Interviewer: The target is a TonB C-terminal domain-containing protein from Cytophagales.

Target sequence: MKNRIFILLSFIFWINFFSYGQKRDSVYNYKIADIKAKPIGGQEAIYRWIIENVNTELLNRIDTLKCELFRDGKVMVSYSIDNNGILINPRIEYGLGEPYNSEALRLIKEMPIDWIPGTKNSDTITIRTATTISFCQSNDNK

Starting binder: MKYKIRYYPPRKYPDGNFYAFLIYDENGEAVYLFLVPKTASEKELREFLKYLFEYFDIDDFEVVE

The two are predicted to dock like this:
């Protein structure tokens, strides 16, 4: 009896923790996909779009940031690819503030990239993915 | 793991004020993009490239023209 009550309480805490996270119904789950969603032309097509379309004035305005692989130098835009390969629900997960966040979001919203949806057990699924841009700057201000 | 770098020189458009470095993994997938301001000094650019080569086992460098 006591062990069942304790197990039940632990299970209740576990359920509440997962319920709290369910607000984000366009749930990422790229780790559970058998085949992840894929952009046509590969990831290179996305990065080429960014290279060719980024507002380069922003690169000259970073006065405190460096080129780093870590979060502090990056803007990460997450988004879902639905069962039909449509990009939905783009969002900044972490970034550098404005105007960098808005520019990264614009690039993702406007990219003319078609997607192959991800699958699980041969069924197409909605999958969350992300694109990260490092906006490097020179710290050599005299 | 062996990585490849593809370098995109600054564009001649009015806003072409950056270097771009696209890093590919051993499977040929692009995995990182670095946009470096054109105002970076030669020393800063050299230190950045050294940083890339130290963190990635780079075996190929290609210039995109």
């Amino acid at each position: 009896m006591k062990n069942r009550i304790f197990i039940l309480l632990s299970f209740i805490f576990w359920i509440n923790f997962f319920s709290y996270g369910q607000k984000r119904d366009s749930v990422y789950n790229y780790k559970i996909a058998d085949i992840k969603a894929k952009p046509i032309g590969g990831q290179e097509a996305i990065y080429r779009w960014i290279i060719e379309n980024v507002n380069t004035e922003l690169l000259n305005r970073i006065d405190t940031l460096k080129c780093e692989l870590f979060r502090d130098g990056k803007v990460m835009v997450s988004y879902s690819i639905d069962n039909n390969g449509i990009l939905i629900n783009p969002r900044i997960e972490y970034g550098l503030g404005e105007p960098y966040n808005s520019e990264a979001l614009r690039l993702i919203k406007e990219m003319p990239i078609d997607w192959i949806p991800g699958t699980k057990n041969s069924d197409t699924i909605t999958i969350r993915t992300a694109t990260t841009i490092s906006f490097c700057q020179s710290n050599d201000n005299k | 793991m062996k990585y490849k770098i593809r370098y995109y020189p600054p564009r001649k458009y009015p806003d072409g004020n950056f270097y771009a470095f696209l890093i590919y993994d051993e499977n040929g997938e692009a995995v990182y993009l670095f946009l470096v301001p054109k105002t970076a000094s030669e020393k800063e650019l050299r230190e950045f490239l050294k940083y890339l080569f130290e963190y990635f086992d780079i075996d190929d460098f290609e210039v995109v023209e």

Designer: Every structure and every judgment about binding here comes from computation, not experiment.

Interviewer: Binder Y51, in the helix, rests against target L69. True or false: Y51→L is predicted to outperform the starting design, our baseline.

Designer: False, it is predicted to underperform, and the baseline stays. The variant has no reliable docked position. Leucine is still hydrophobic, but may lack the ring's reach and breadth against target L69.

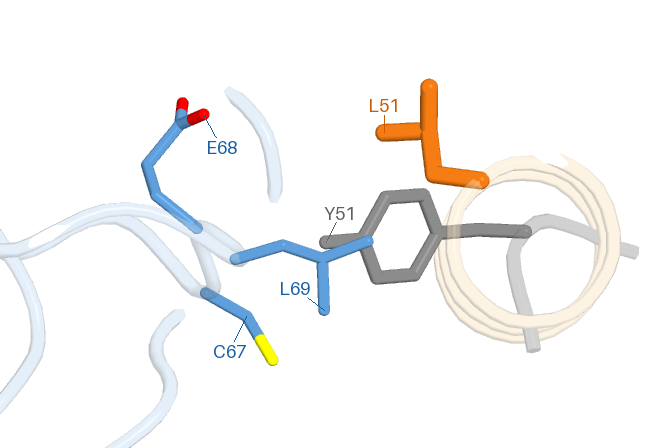
Y51→L near target C67, E68 and L69, with the old side chain gray, the new one orange and target residues blue. Throughout, dashed lines are the polar contacts of just the one model drawn; the text goes by what most predictions agree on, which may be fewer bonds.

Interviewer: Binder G16, in a loop, grazes target T56. Does G16→Q strengthen the predicted hold?

Designer: No, it stays roughly where it was, so glycine remains. Glutamine brushes target I51, and binder N17 gains hydrogen bonds to target N60 and the T56 backbone. But binder F18 loses target T56, and binder L35 loses target V54. The gains and losses may cancel.

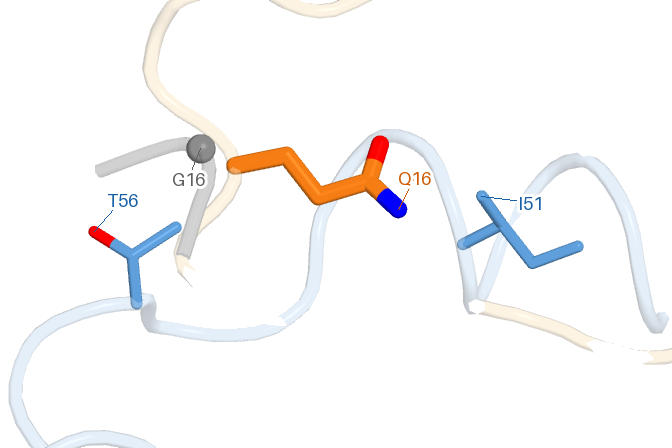
G16→Q beside target I51 and T56.

Interviewer: Binder L33, on the third strand, nestles against target Y47, I50 and I51 and pairs its backbone with target S134. Verdict on L33→F?

Designer: Strongly detrimental in the prediction, with no trustworthy pose. The site probably fits leucine closely, and a rigid ring could push the paired strands apart.

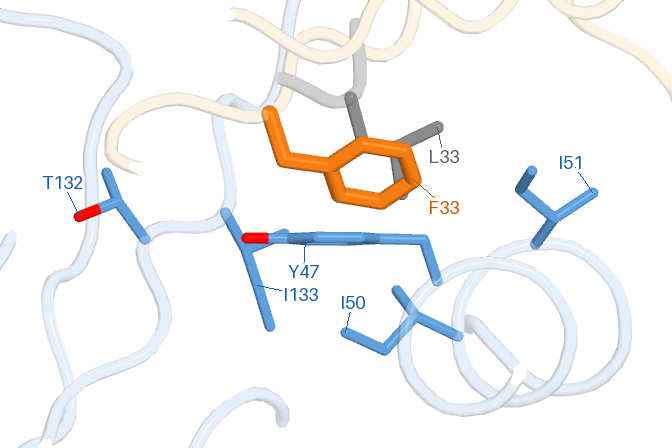
L33→F among target Y47, I50, I51, T132 and I133.

Interviewer: On the binder's second strand, L22 touches target Y47, while Y24 lies against target E44 and hydrogen-bonds to it. True or false: L22→I with Y24→F is expected to beat the baseline.

Designer: True, and this becomes the baseline. Binder I22 reaches target I51 as well as Y47, F24 still lies against target E44 without the hydrogen bond, and binder N17 settles against target T56. Isoleucine suits strands and may cover the target helix better, though neither substitution is tested alone.

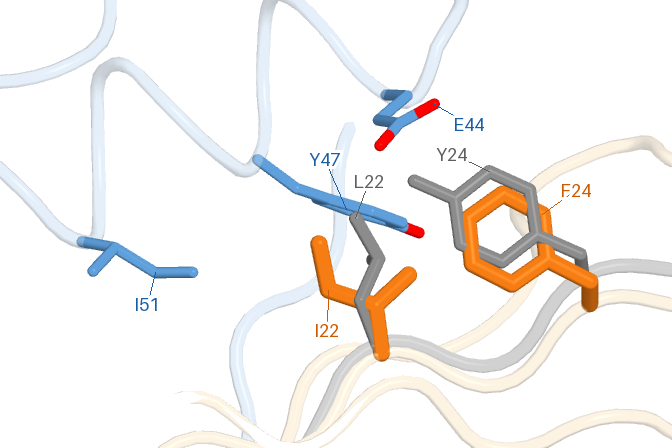
L22→I and Y24→F facing target E44, Y47 and I51.

Interviewer: In this baseline, binder G16 has no consistent target contact. Does G16→Q strengthen predicted binding here?

Designer: Yes, it does, and Q16 is carried forward. It only skims target I51, so the contacts don't explain the gain. The same substitution was neutral earlier, which suggests its effect depends on the surrounding sequence.

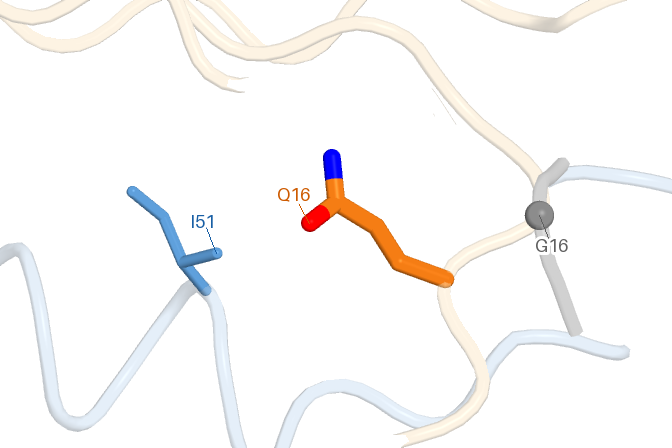
G16→Q near target I51, with the old binder laid onto the new pose.

Interviewer: Binder loop residue N17 touches target T56. On the second strand, binder A20 meets target I51, and I22 meets target Y47 and I51. Verdict on N17→F, A20→E and I22→E together?

Designer: Predicted to be severely detrimental. No dependable complex emerges. The glutamates would press charge against a hydrophobic patch near acidic target E44, a plausible cause, although F17 could contribute.

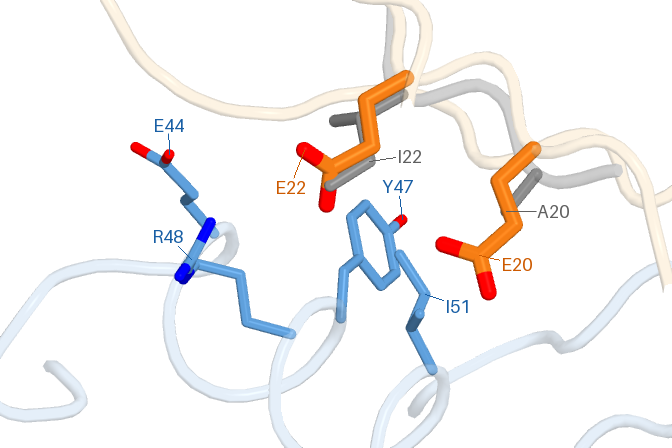
I22→E and A20→E near target E44, Y47, R48 and I51, with the variant laid onto the earlier pose.

Interviewer: Binder L35, on the third strand, contacts target I133 and F135 and pairs its backbone with target S134 and C136. True or false: L35→N should outperform the baseline in the model.

Designer: False, it falls far behind, with no convincing placement. Asparagine is close to leucine in size, but its amide needs hydrogen-bond partners that these nonpolar side chains can't supply. This position appears to need hydrophobic bulk.

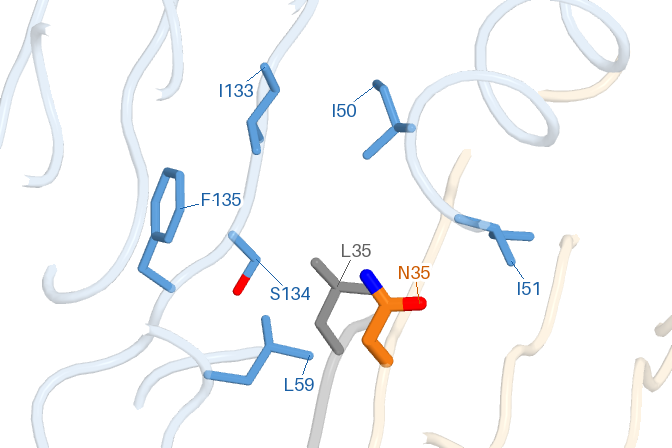
L35→N among target I50, I51, L59, I133, S134 and F135.

Interviewer: Binder A30, in a loop, sits against target Q43, E44 and Y47. Binder L33 meets target Y47, I50 and I51, and loop residue P37 meets target C136. Do A30→T, L33→I and P37→L tighten the modelled grip?

Designer: No, it gets much weaker, and the pose is unresolved. Threonine and isoleucine branch next to the backbone and may crowd the target helix, while replacing proline could loosen the loop. Their effects can't be separated.

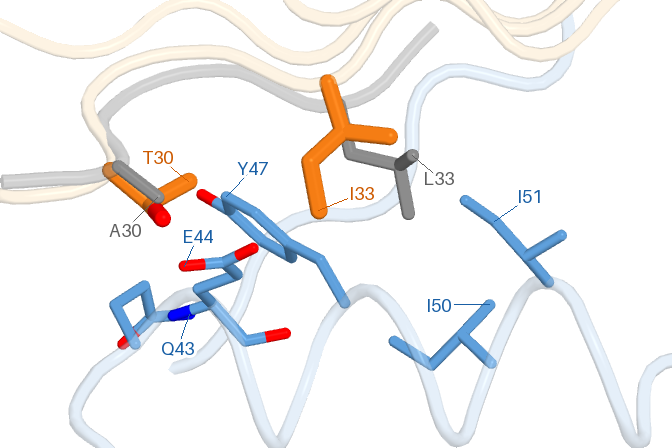
L33→I and A30→T near target Q43, E44, Y47, I50 and I51, with the variant laid onto the earlier pose.

Interviewer: Binder F18, in a loop, spans target I51, V54, T56 and L59, while binder P37 touches target C136. Verdict on F18→S with P37→D?

Designer: Detrimental, by prediction. Binder S18 merely grazes target L59. Binder D37 forms a backbone hydrogen bond with target C136 and touches Q137, and binder P14 picks up target E52. Those additions probably can't replace the ring's hydrophobic coverage.

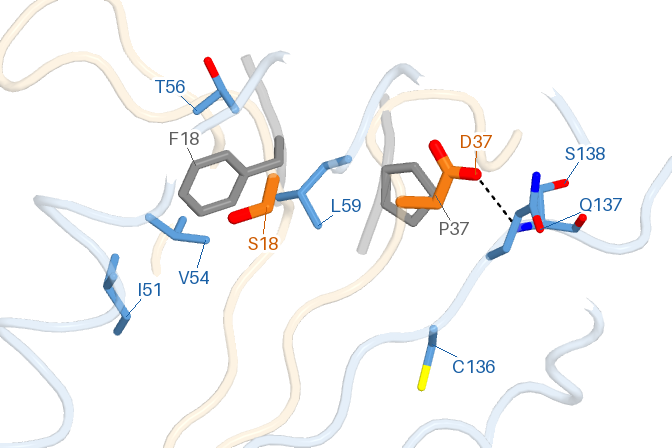
P37→D and F18→S with target I51, V54, T56, L59, C136 and Q137.

Interviewer: Binder N17 touches target T56, and binder L35 contacts target I133 and F135 while pairing with S134 and C136. True or false: N17→T with L35→P is predicted to outperform the baseline.

Designer: False, it underperforms badly and finds no credible pose. Proline has no backbone NH to donate and distorts strands, so it likely disrupts the pairing, though T17 isn't tested separately.

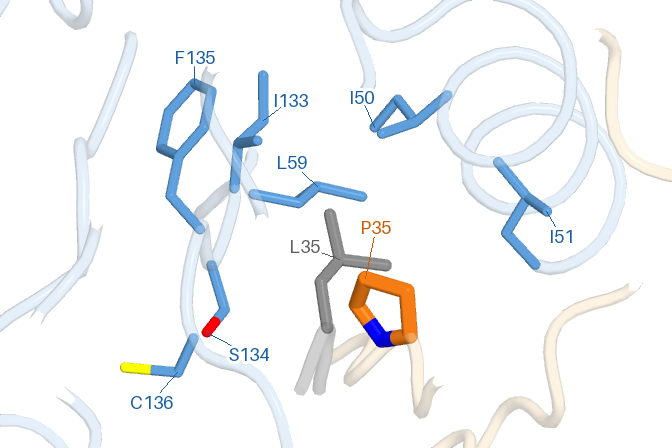
L35→P near target L59, I133, S134, F135 and C136.

Interviewer: Binder D15, in a loop, brushes target T56. Binder F34, on the third strand, lies against target L69, S134 and C136. Do D15→N and F34→V strengthen computed binding?

Designer: No, it weakens. Binder N15 still brushes target T56, but V34 keeps only target L69. Binder N17 gains a hydrogen bond to the target T56 backbone, while binder L35 loses target I133 and binder E44 loses its bond to the target N139 backbone. Valine may be too short to cover the target strand.

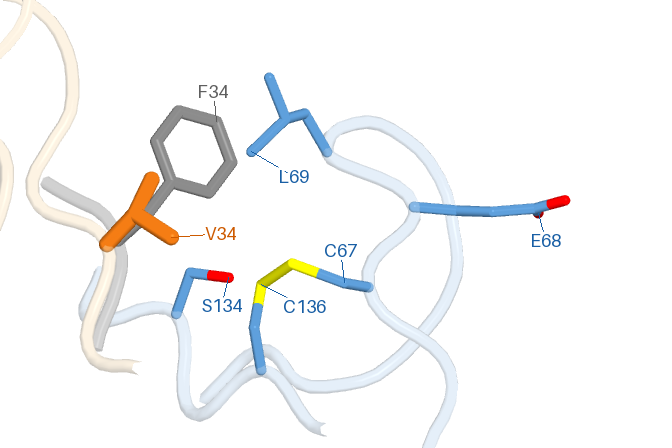
F34→V beside target L69, S134 and C136.

Interviewer: Binder L33 contacts target Y47, I50 and I51, binder P37 contacts target C136, and binder F56, in the helix, contacts target L69. Verdict on L33→R, P37→R and F56→M?

Designer: Heavily detrimental in the model, with no settled arrangement. Burying arginine's charge in leucine's hydrophobic site is a likely cause, though the other substitutions may share the blame.

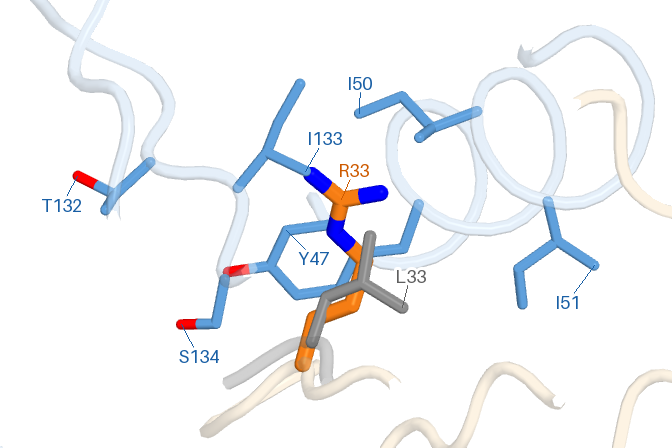
L33→R near target Y47, I50, I51 and S134, with the variant laid onto the earlier pose.

Interviewer: Binder R6, on the first strand, forms a salt bridge with target E44. Binder Y32, on the third, skims target Y47 and F70, and loop residue D57 has no lasting contact. True or false: R6→K, Y32→D and D57→G are expected to beat the baseline.

Designer: True, and all three join the baseline. Binder K6 keeps the salt bridge, and G57 stays clear of the target. Binder D32 forms a salt bridge with target K74 and hydrogen-bonds through its backbone to target Y47, though binder E44 loses its bond to the target N139 backbone. Trading a loosely engaged ring for a complementary charge plausibly helps, but that change isn't isolated.

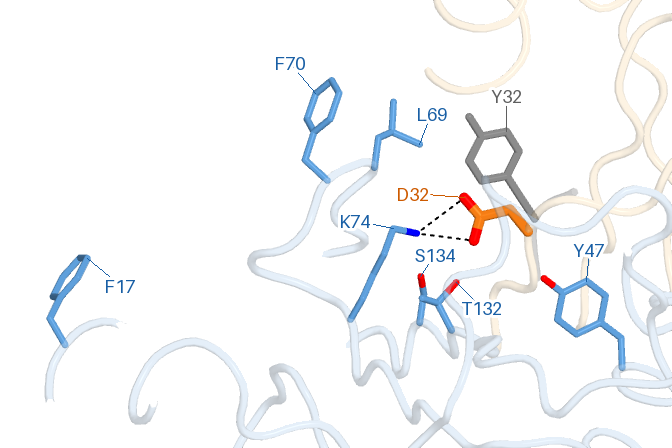
Y32→D near target Y47, F70, K74 and S134.

Interviewer: Binder F18 covers target I51, V54, T56 and L59, and binder A40, in a loop, touches target L65. Do F18→V and A40→G improve the predicted hold?

Designer: No, it becomes far weaker. Binder V18 reaches only target L59, and G40 loses steady contact. Binder Y8 gains a hydrogen bond to target E44, but binder V31 loses its backbone bond to target Y47, and L35 loses target L59. Both substitutions remove nonpolar surface, probably leaving gaps.

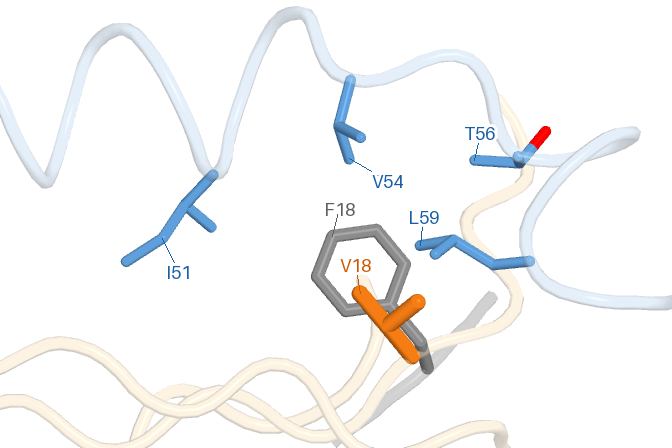
F18→V facing target I51, V54, T56 and L59.

Interviewer: Binder N17 grazes target N60, F18 covers target I51, V54, T56 and L59, and F48, in the helix, rests on target C67. Verdict on N17→D, F18→L and F48→L?

Designer: Sharply detrimental, as predicted binding goes. Binder D17 touches target T56 and L48 keeps target C67, but L18 retains only target T56 and L59, and P37 loses target C136. Binder Y8, Q16 and L35 gain contacts with target E44, E52 and I51, respectively, without rescuing it. Each smaller residue at binder position 18 covers less, suggesting the ring matters, although other substitutions always accompany it.

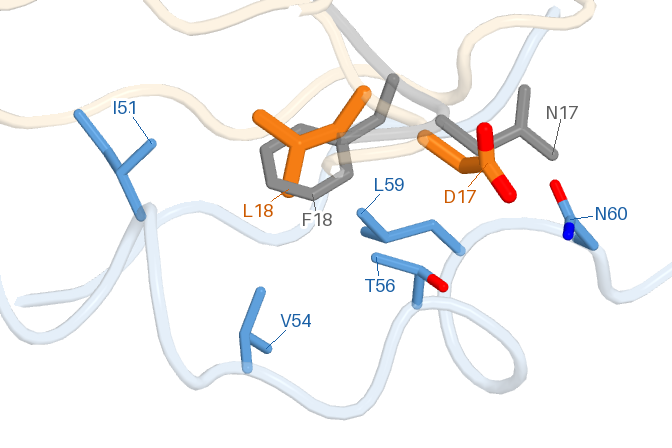
F18→L and N17→D near target I51, V54, T56, L59 and N60.

Interviewer: Take binder F48 alone, resting on target C67. True or false: F48→E is predicted to outperform the baseline.

Designer: False, it underperforms. Glutamate hardly reaches target C67. A charged side chain is probably a poor substitute for a ring against this largely nonpolar loop.

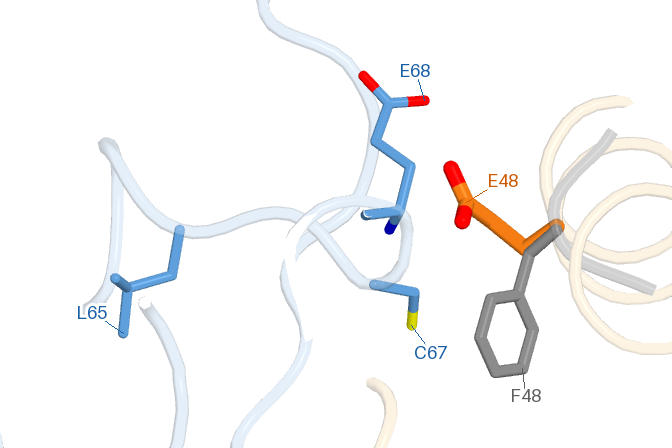
F48→E beside target L65, C67 and E68.

Interviewer: In the binder helix, Y51 and F56 lean on target L69, and L52 just brushes it. Do Y51→N, L52→Y and F56→I strengthen modelled binding?

Designer: No, it gets weaker. None of the new residues holds steady contact. Binder Y8 gains a hydrogen bond to target E44, but the backbone bonds from binder D32 to target Y47 and from binder L33 to target S134 disappear. The original rings may hold target L69 and help steady the neighboring strand.

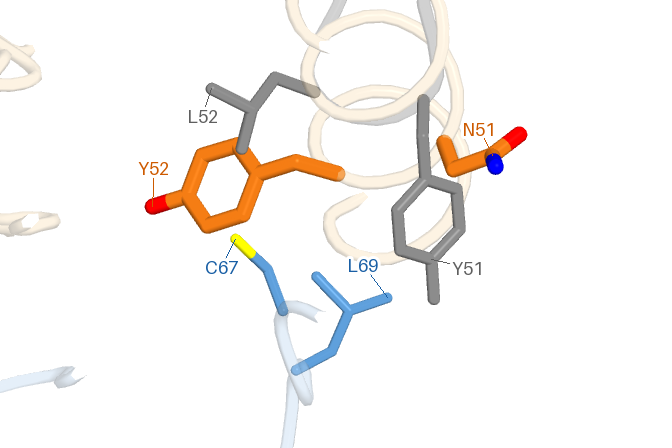
L52→Y and Y51→N near target C67 and L69.

Interviewer: Which design is best overall?

Designer: The one carrying R6→K, G16→Q, L22→I, Y24→F, Y32→D and D57→G. It is predicted to bind far better than the start, with a confidently modelled interface.

Its sequence: MKYKIKYYPPRKYPDQNFYAFIIFDENGEAVDLFLVPKTASEKELREFLKYLFEYFGIDDFEVVE

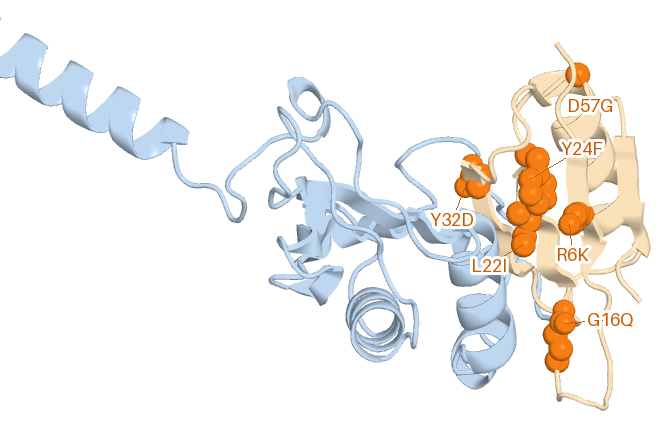
The final complex, with the target pale blue, the binder pale orange and side chains that differ from the start as orange spheres.

Interviewer: What does this target want from a binder?

Designer: The predictions favor a strand paired with target S134 and C136, with leucines at binder positions 33 and 35. The first fits against target Y47, I50 and I51, and the second against target V54, L59, I133 and F135. Between them, binder F34 covers target L69, S134 and C136.

Around that core, they favor binder F18 across target I51, V54, T56 and L59, small residues at binder 20 and 30, and a hydrophobic one at 22. Rings at binder 48, 51 and 56 suit target C67 and L69. Charge fits where it has a partner, as with binder K6 opposite target E44 and binder D32 opposite target K74.

They disfavor polar or charged residues on the hydrophobic patches, proline in the pairing strand, extra bulk at binder 33 and shrinking the contacting rings. The evidence is clearest for binder 33, 35, 48 and 51, where single substitutions each weaken predicted binding.